Interviewer: The starting design is an antibody Fv against a ChrR-like cupin domain-containing protein from Colletotrichum.

The target is: MPLAPKVWIKLVKLSPETGSYTVIVRAEKGGVLPRHRHIESAEIYVIRGDGKHPQTGHFAQGDYVSERKGAVHDPLVFEDEVEMFMMSNGPSAFIDDEGRDLFLMDVPMLQHLADSTSEATCLCEDLNIS

The antibody is: VH: QVQLKESGPGLVAPSQSLSITCTVSGFSDPFVIDNWIRQPPGKGLEWLGMILDDGGTTYNSALKSRLSITKDNSKSQVFLKMNSLQTDDTARYYCARRYFPFFDDEPRYYWGQGTLVTVSA VL: DIQMTQTTSSLSASLGDRVTISCRASHDIIVEFNWYQQKPDGTLKLLIYYTTFLQSGVPSRFSGSGSGTDYSLTISNLEQEDVATYFCQQEYKTPYTFGGGTKLEIK

How does it sit?

Designer: Heavy-chain loops cover the target's hydrophobic L102, F103 and L113. Light-chain loops rest on its P5, V32, P75 and V77 and hydrogen-bond to R35 and D97. Numbering is sequential along each chain, and antibody residues are marked heavy or light. All structures and outcomes here are computed predictions, not measurements.

Interviewer: Does the mutant with heavy F to I at position 31 and light V to Y at position 31 outperform the start?

Designer: No, it is predicted to underperform. In CDR-H1, isoleucine still meets target F103. In CDR-L1, tyrosine keeps target V77 but loses V32, perhaps fitting poorly where compact valine sits. Either replacement could be responsible.

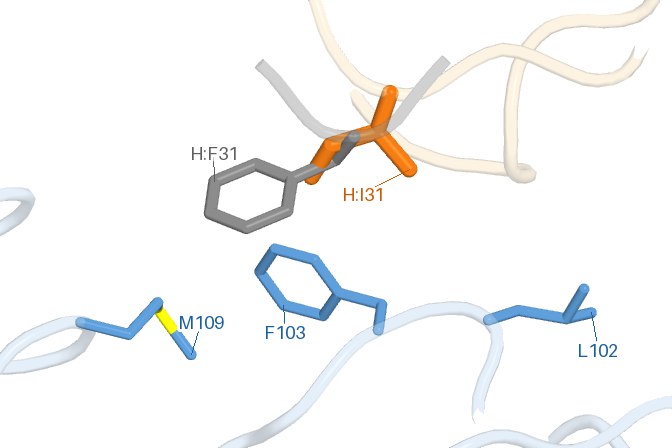
Heavy F to I at position 31 is shown near target L102, F103 and M109, with the old side chain gray, the new orange and the target blue. Throughout, dashed lines are the polar contacts of just the one model drawn; the description keeps to bonds found in a majority of the models.

Interviewer: Is binding preserved, improved or reduced following heavy F to L at position 100 and light Y to L at position 50?

Designer: Improved, in the prediction, making this the running best. The CDR-H3 leucine keeps target L102 but gives up F94, while the CDR-L2 leucine retains target P5 and V32. Hydrogen bonds appear from heavy T58 to target E98 and light Y92 to target D74. Smaller hydrophobic side chains may let the loops settle better.

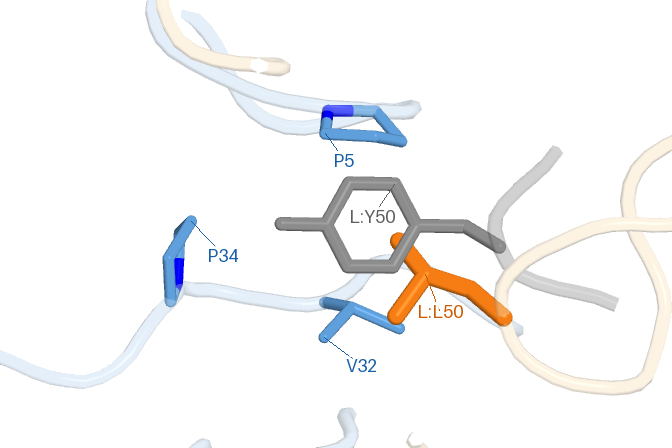
Light Y to L at position 50 is shown with target P5, V32 and P34.

Interviewer: Say whether heavy T to N at position 58, with light Y to W at position 49, hurts or helps.

Designer: It hurts predicted binding. The framework tryptophan lies more fully against target P5, but the CDR-H2 asparagine bonds only to target E98, where threonine also reaches R100. That loss may outweigh the added packing.

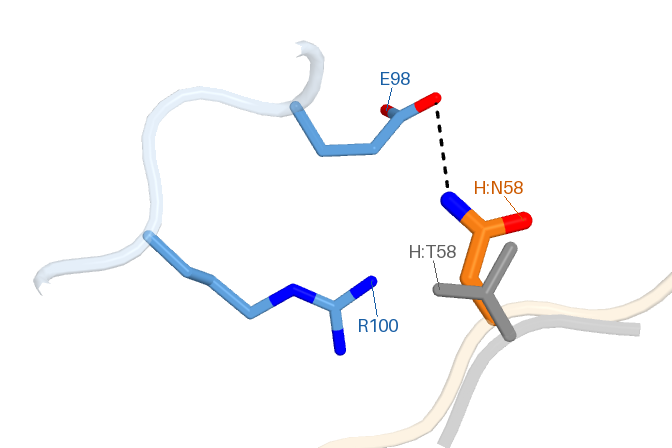
Heavy T to N at position 58 is shown with target E98 and R100.

Interviewer: Is the interaction likely to be reinforced by heavy R to Y at position 108 and light T to R at position 94?

Designer: No, it is expected to be undermined. The CDR-H3 tyrosine loses a faint contact with target P5. The CDR-L3 arginine forms a salt bridge with target E98 but sacrifices threonine's side-chain hydrogen bond to D97, and heavy T58 loses its bond to target E98. Complementary charge apparently doesn't compensate.

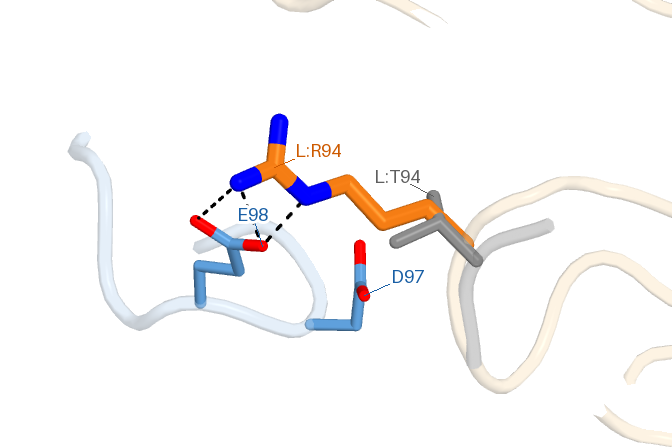
Light T to R at position 94 is shown with target D97 and E98.

Interviewer: Is the mutant with light V to S at position 31 and light Y to F at position 92 worth pursuing?

Designer: No, it is predicted to bind far worse. No reliable pose emerges, so only the old contacts offer clues. Serine removes hydrophobic surface facing target V32 and V77, and phenylalanine in CDR-L3 lacks the hydroxyl that presumably bonds to target D74.

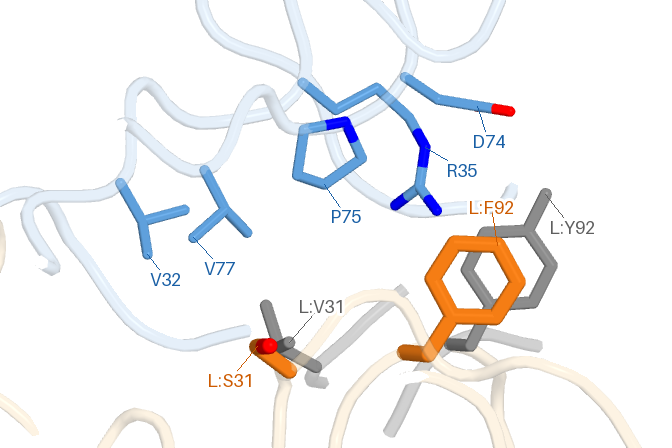
Light Y to F at position 92 and V to S at position 31 are shown with target V32, R35, D74, P75 and V77.

Interviewer: Is heavy G to R at position 56, with light T to I at position 94, bad news?

Designer: Yes, modelled binding suffers. The CDR-H2 arginine reaches the backbone of target D101, whereas glycine only grazes R100. Isoleucine keeps the backbone bond to target D97 but has no hydroxyl for the side-chain bond, which may matter. Heavy L52 also loses target R100, and heavy T58 its bond to E98.

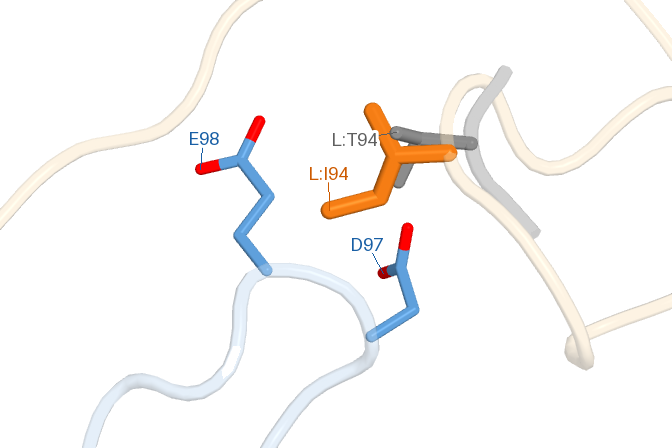
Light T to I at position 94 is shown with target D97 and E98.

Interviewer: Does light Y to S at position 92, with light T to P at position 94, outperform the running best?

Designer: No, it underperforms in the prediction. Serine gives up tyrosine's contacts with target R35 and D74. Proline, lacking both hydroxyl and backbone NH, touches target D97 without hydrogen-bonding. A new salt bridge from light E32 to target R35 seems insufficient to offset this.

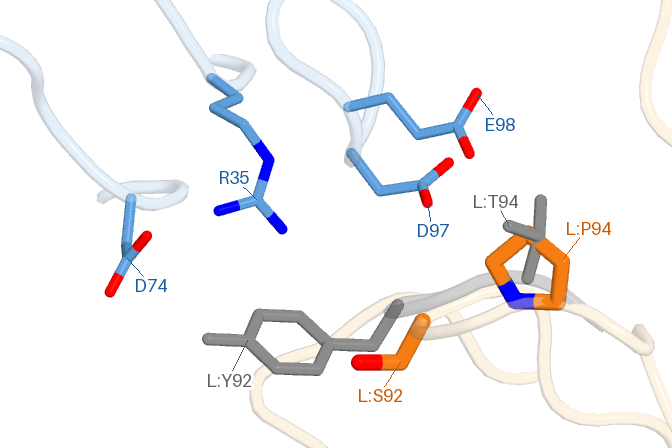
Light Y to S at position 92 and T to P at position 94 are shown with target R35, D74, D97 and E98.

Interviewer: Is binding preserved, improved or reduced following heavy P to R at position 30 and light Y to N at position 92?

Designer: Predicted binding improves, and both replacements join the running best. Neither CDR-H1 residue contacts the target steadily, and asparagine surrenders tyrosine's bonds to target R35 and D74. However, light V31 gains target P75 and light E32 pairs with target R35, this time with light T94 intact. The benefit may be indirect.

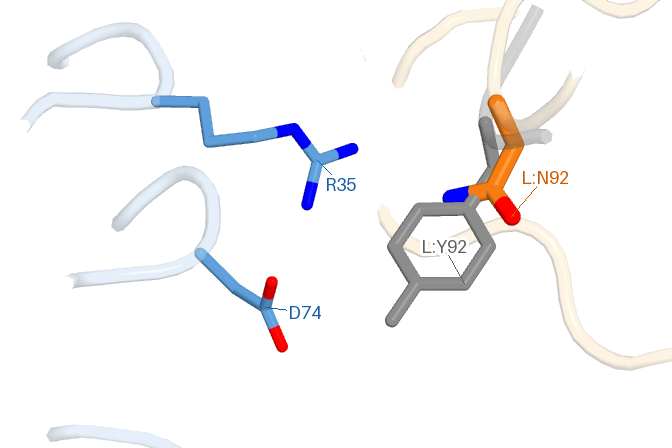
Light Y to N at position 92 is shown with target R35 and D74.

Interviewer: Does light F to M at position 53, with light N to Q at position 92, hurt or help?

Designer: Neither, by prediction, so the running best stays. Methionine in CDR-L2 keeps target P5 and K6 but loses V32, while heavy F103 gains target M109. Glutamine, like asparagine, only brushes target R35 and D97. Both replacements broadly conserve the chemistry.

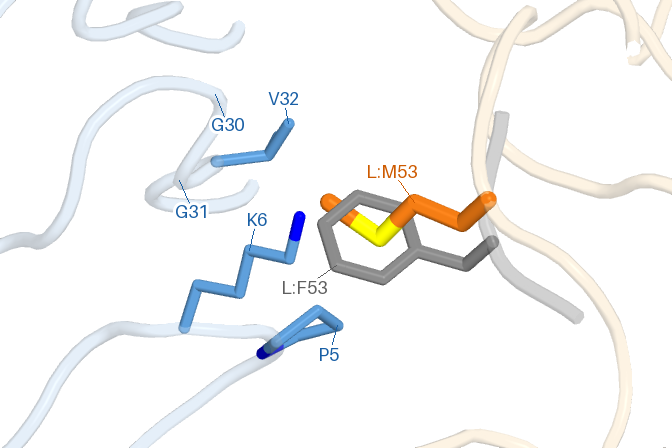
Light F to M at position 53 is shown with target P5, K6, G30, G31 and V32.

Interviewer: Are light N to Y at position 92 and light Y to F at position 96 likely to reinforce the interaction?

Designer: No, it is expected to stay as is, and neither is kept. Tyrosine recovers its bonds to target R35 and D74, but the light E32 salt bridge disappears. Also in CDR-L3, phenylalanine cannot keep light Y96's hydrogen bond to target D97. Gains and losses may cancel.

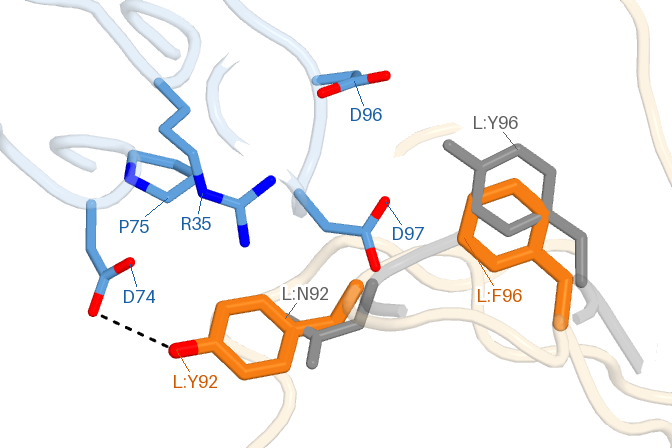
Light N to Y at position 92 and Y to F at position 96 are shown with target R35, D74, P75, D96 and D97.

Interviewer: Is heavy T to A at position 58, with light V to P at position 31, worth pursuing?

Designer: No, computed binding is far worse, with no dependable placement on the target. Alanine cannot make threonine's hydrogen bonds to target E98 and R100, and proline might distort the loop facing target V32, P75 and V77.

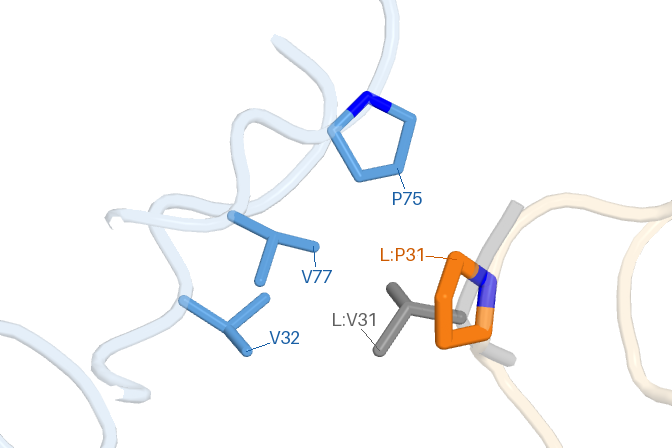
Light V to P at position 31 is overlaid on the earlier design's pose, with target V32, P75 and V77.

Interviewer: Frankly, is heavy L to F at position 100, with light N to Y at position 92, bad news?

Designer: Yes, predicted binding suffers greatly. Phenylalanine touches target F103 as well as L102, and tyrosine regains target R35 and D74, though light V31 loses target P75. These contacts don't explain such a drop. Since the same tyrosine appears in a neutral mutant, I suspect phenylalanine, but it isn't isolated.

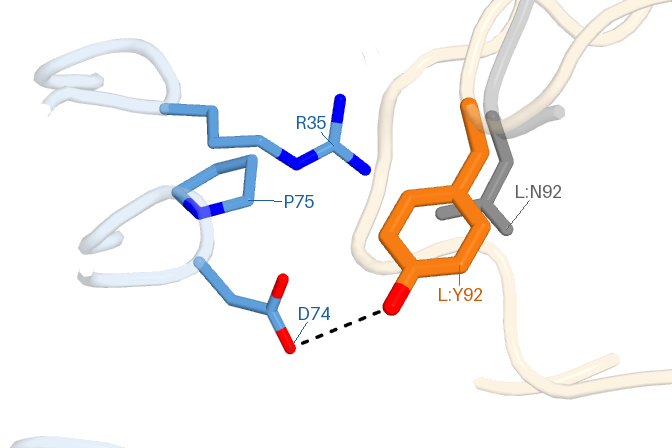
Light N to Y at position 92 is shown with target R35, D74 and P75.

Interviewer: Does heavy L to Y at position 52, with heavy D to S at position 104, outperform the running best?

Designer: Yes, it is predicted to, and it becomes the running best. The CDR-H2 tyrosine retains target R100 and L102 and adds packing and a hydrogen bond to D96, plausibly suiting this partly polar patch. The CDR-H3 serine loses a marginal contact with target P5. Heavy D54 gains a salt bridge to target R100, although heavy T57 and T58 lose hydrogen bonds. Either replacement may contribute.

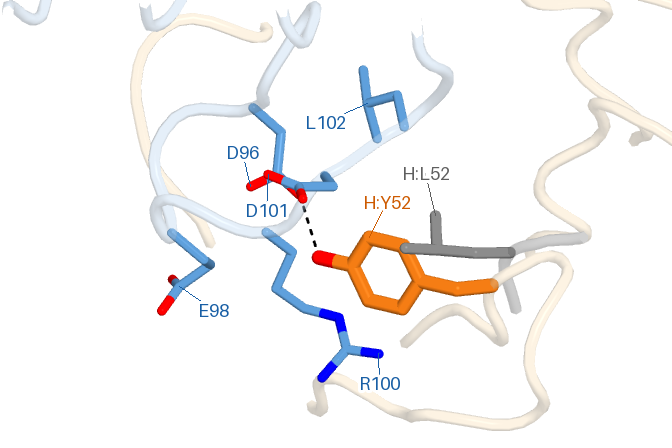
Heavy L to Y at position 52 is shown with target D96, E98, R100, D101 and L102.

Interviewer: Is binding preserved, improved or reduced following heavy T to K at position 58 and heavy F to I at position 102?

Designer: Reduced, as modelled. Lysine adds a salt bridge to target E98, and the CDR-H3 isoleucine keeps target A4 and P5 while adding P34. But heavy F31 loses target M109, and light T94 loses a hydrogen bond to target E98, possibly through competition with lysine.

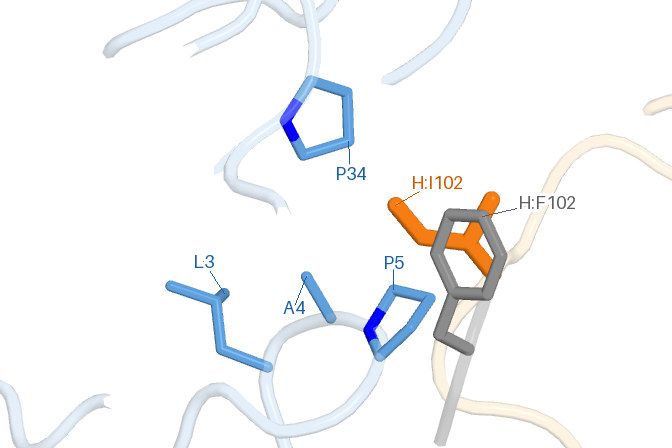
Heavy F to I at position 102 is shown with target L3, A4, P5 and P34.

Interviewer: Say whether heavy L to F at position 100, with light V to W at position 31, hurts or helps.

Designer: It hurts predicted binding severely and leaves the pose uncertain. Leucine sits against target L102 and F103, and valine against target V32, P75 and V77. Bulky rings may crowd either patch.

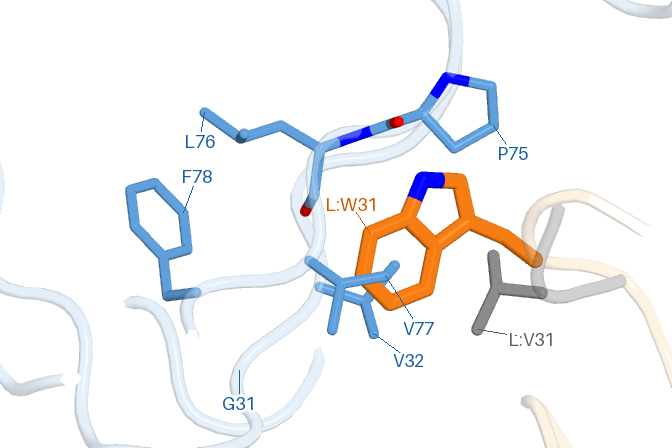
Light V to W at position 31 is overlaid on the earlier design's pose, with target G31, V32, P75, L76, V77 and F78.

Interviewer: Which design is best overall?

Designer: The one carrying heavy R30, Y52, L100 and S104 with light L50 and N92. It is predicted to bind far better than the start, with a confidently modelled interface.

Its sequence is: VH: QVQLKESGPGLVAPSQSLSITCTVSGFSDRFVIDNWIRQPPGKGLEWLGMIYDDGGTTYNSALKSRLSITKDNSKSQVFLKMNSLQTDDTARYYCARRYLPFFSDEPRYYWGQGTLVTVSA VL: DIQMTQTTSSLSASLGDRVTISCRASHDIIVEFNWYQQKPDGTLKLLIYLTTFLQSGVPSRFSGSGSGTDYSLTISNLEQEDVATYFCQQENKTPYTFGGGTKLEIK

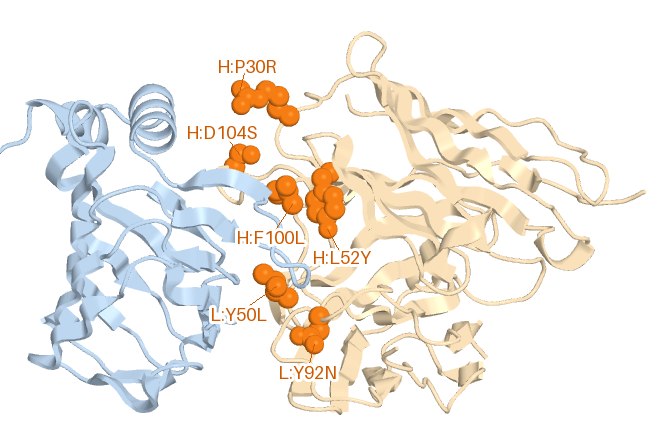
The final complex is shown with the target pale blue, the antibody pale orange and side chains differing from the start as orange spheres.

Interviewer: What does this target want from a binder?

Designer: The predictions favor modest hydrophobic side chains at light 31, against target V32, P75 and V77, and at heavy 100, against target L102 and F103. Light L50, light F53 and heavy F102 cover the area around target P5, while heavy F103 meets the target's helical M109 and L113.

They also favor hydroxyls facing the target's acidic D96 to E98 loop, from heavy Y52, light T94 and light Y96. Acidic heavy D54 and light E32 pair with target R100 and R35, respectively.

Because replacements come in pairs, individual effects remain inferences. Still, the predictions discourage replacing light V31, light T94 or heavy T58, restoring phenylalanine at heavy 100, and trading established hydrogen bonds for a salt bridge to target E98.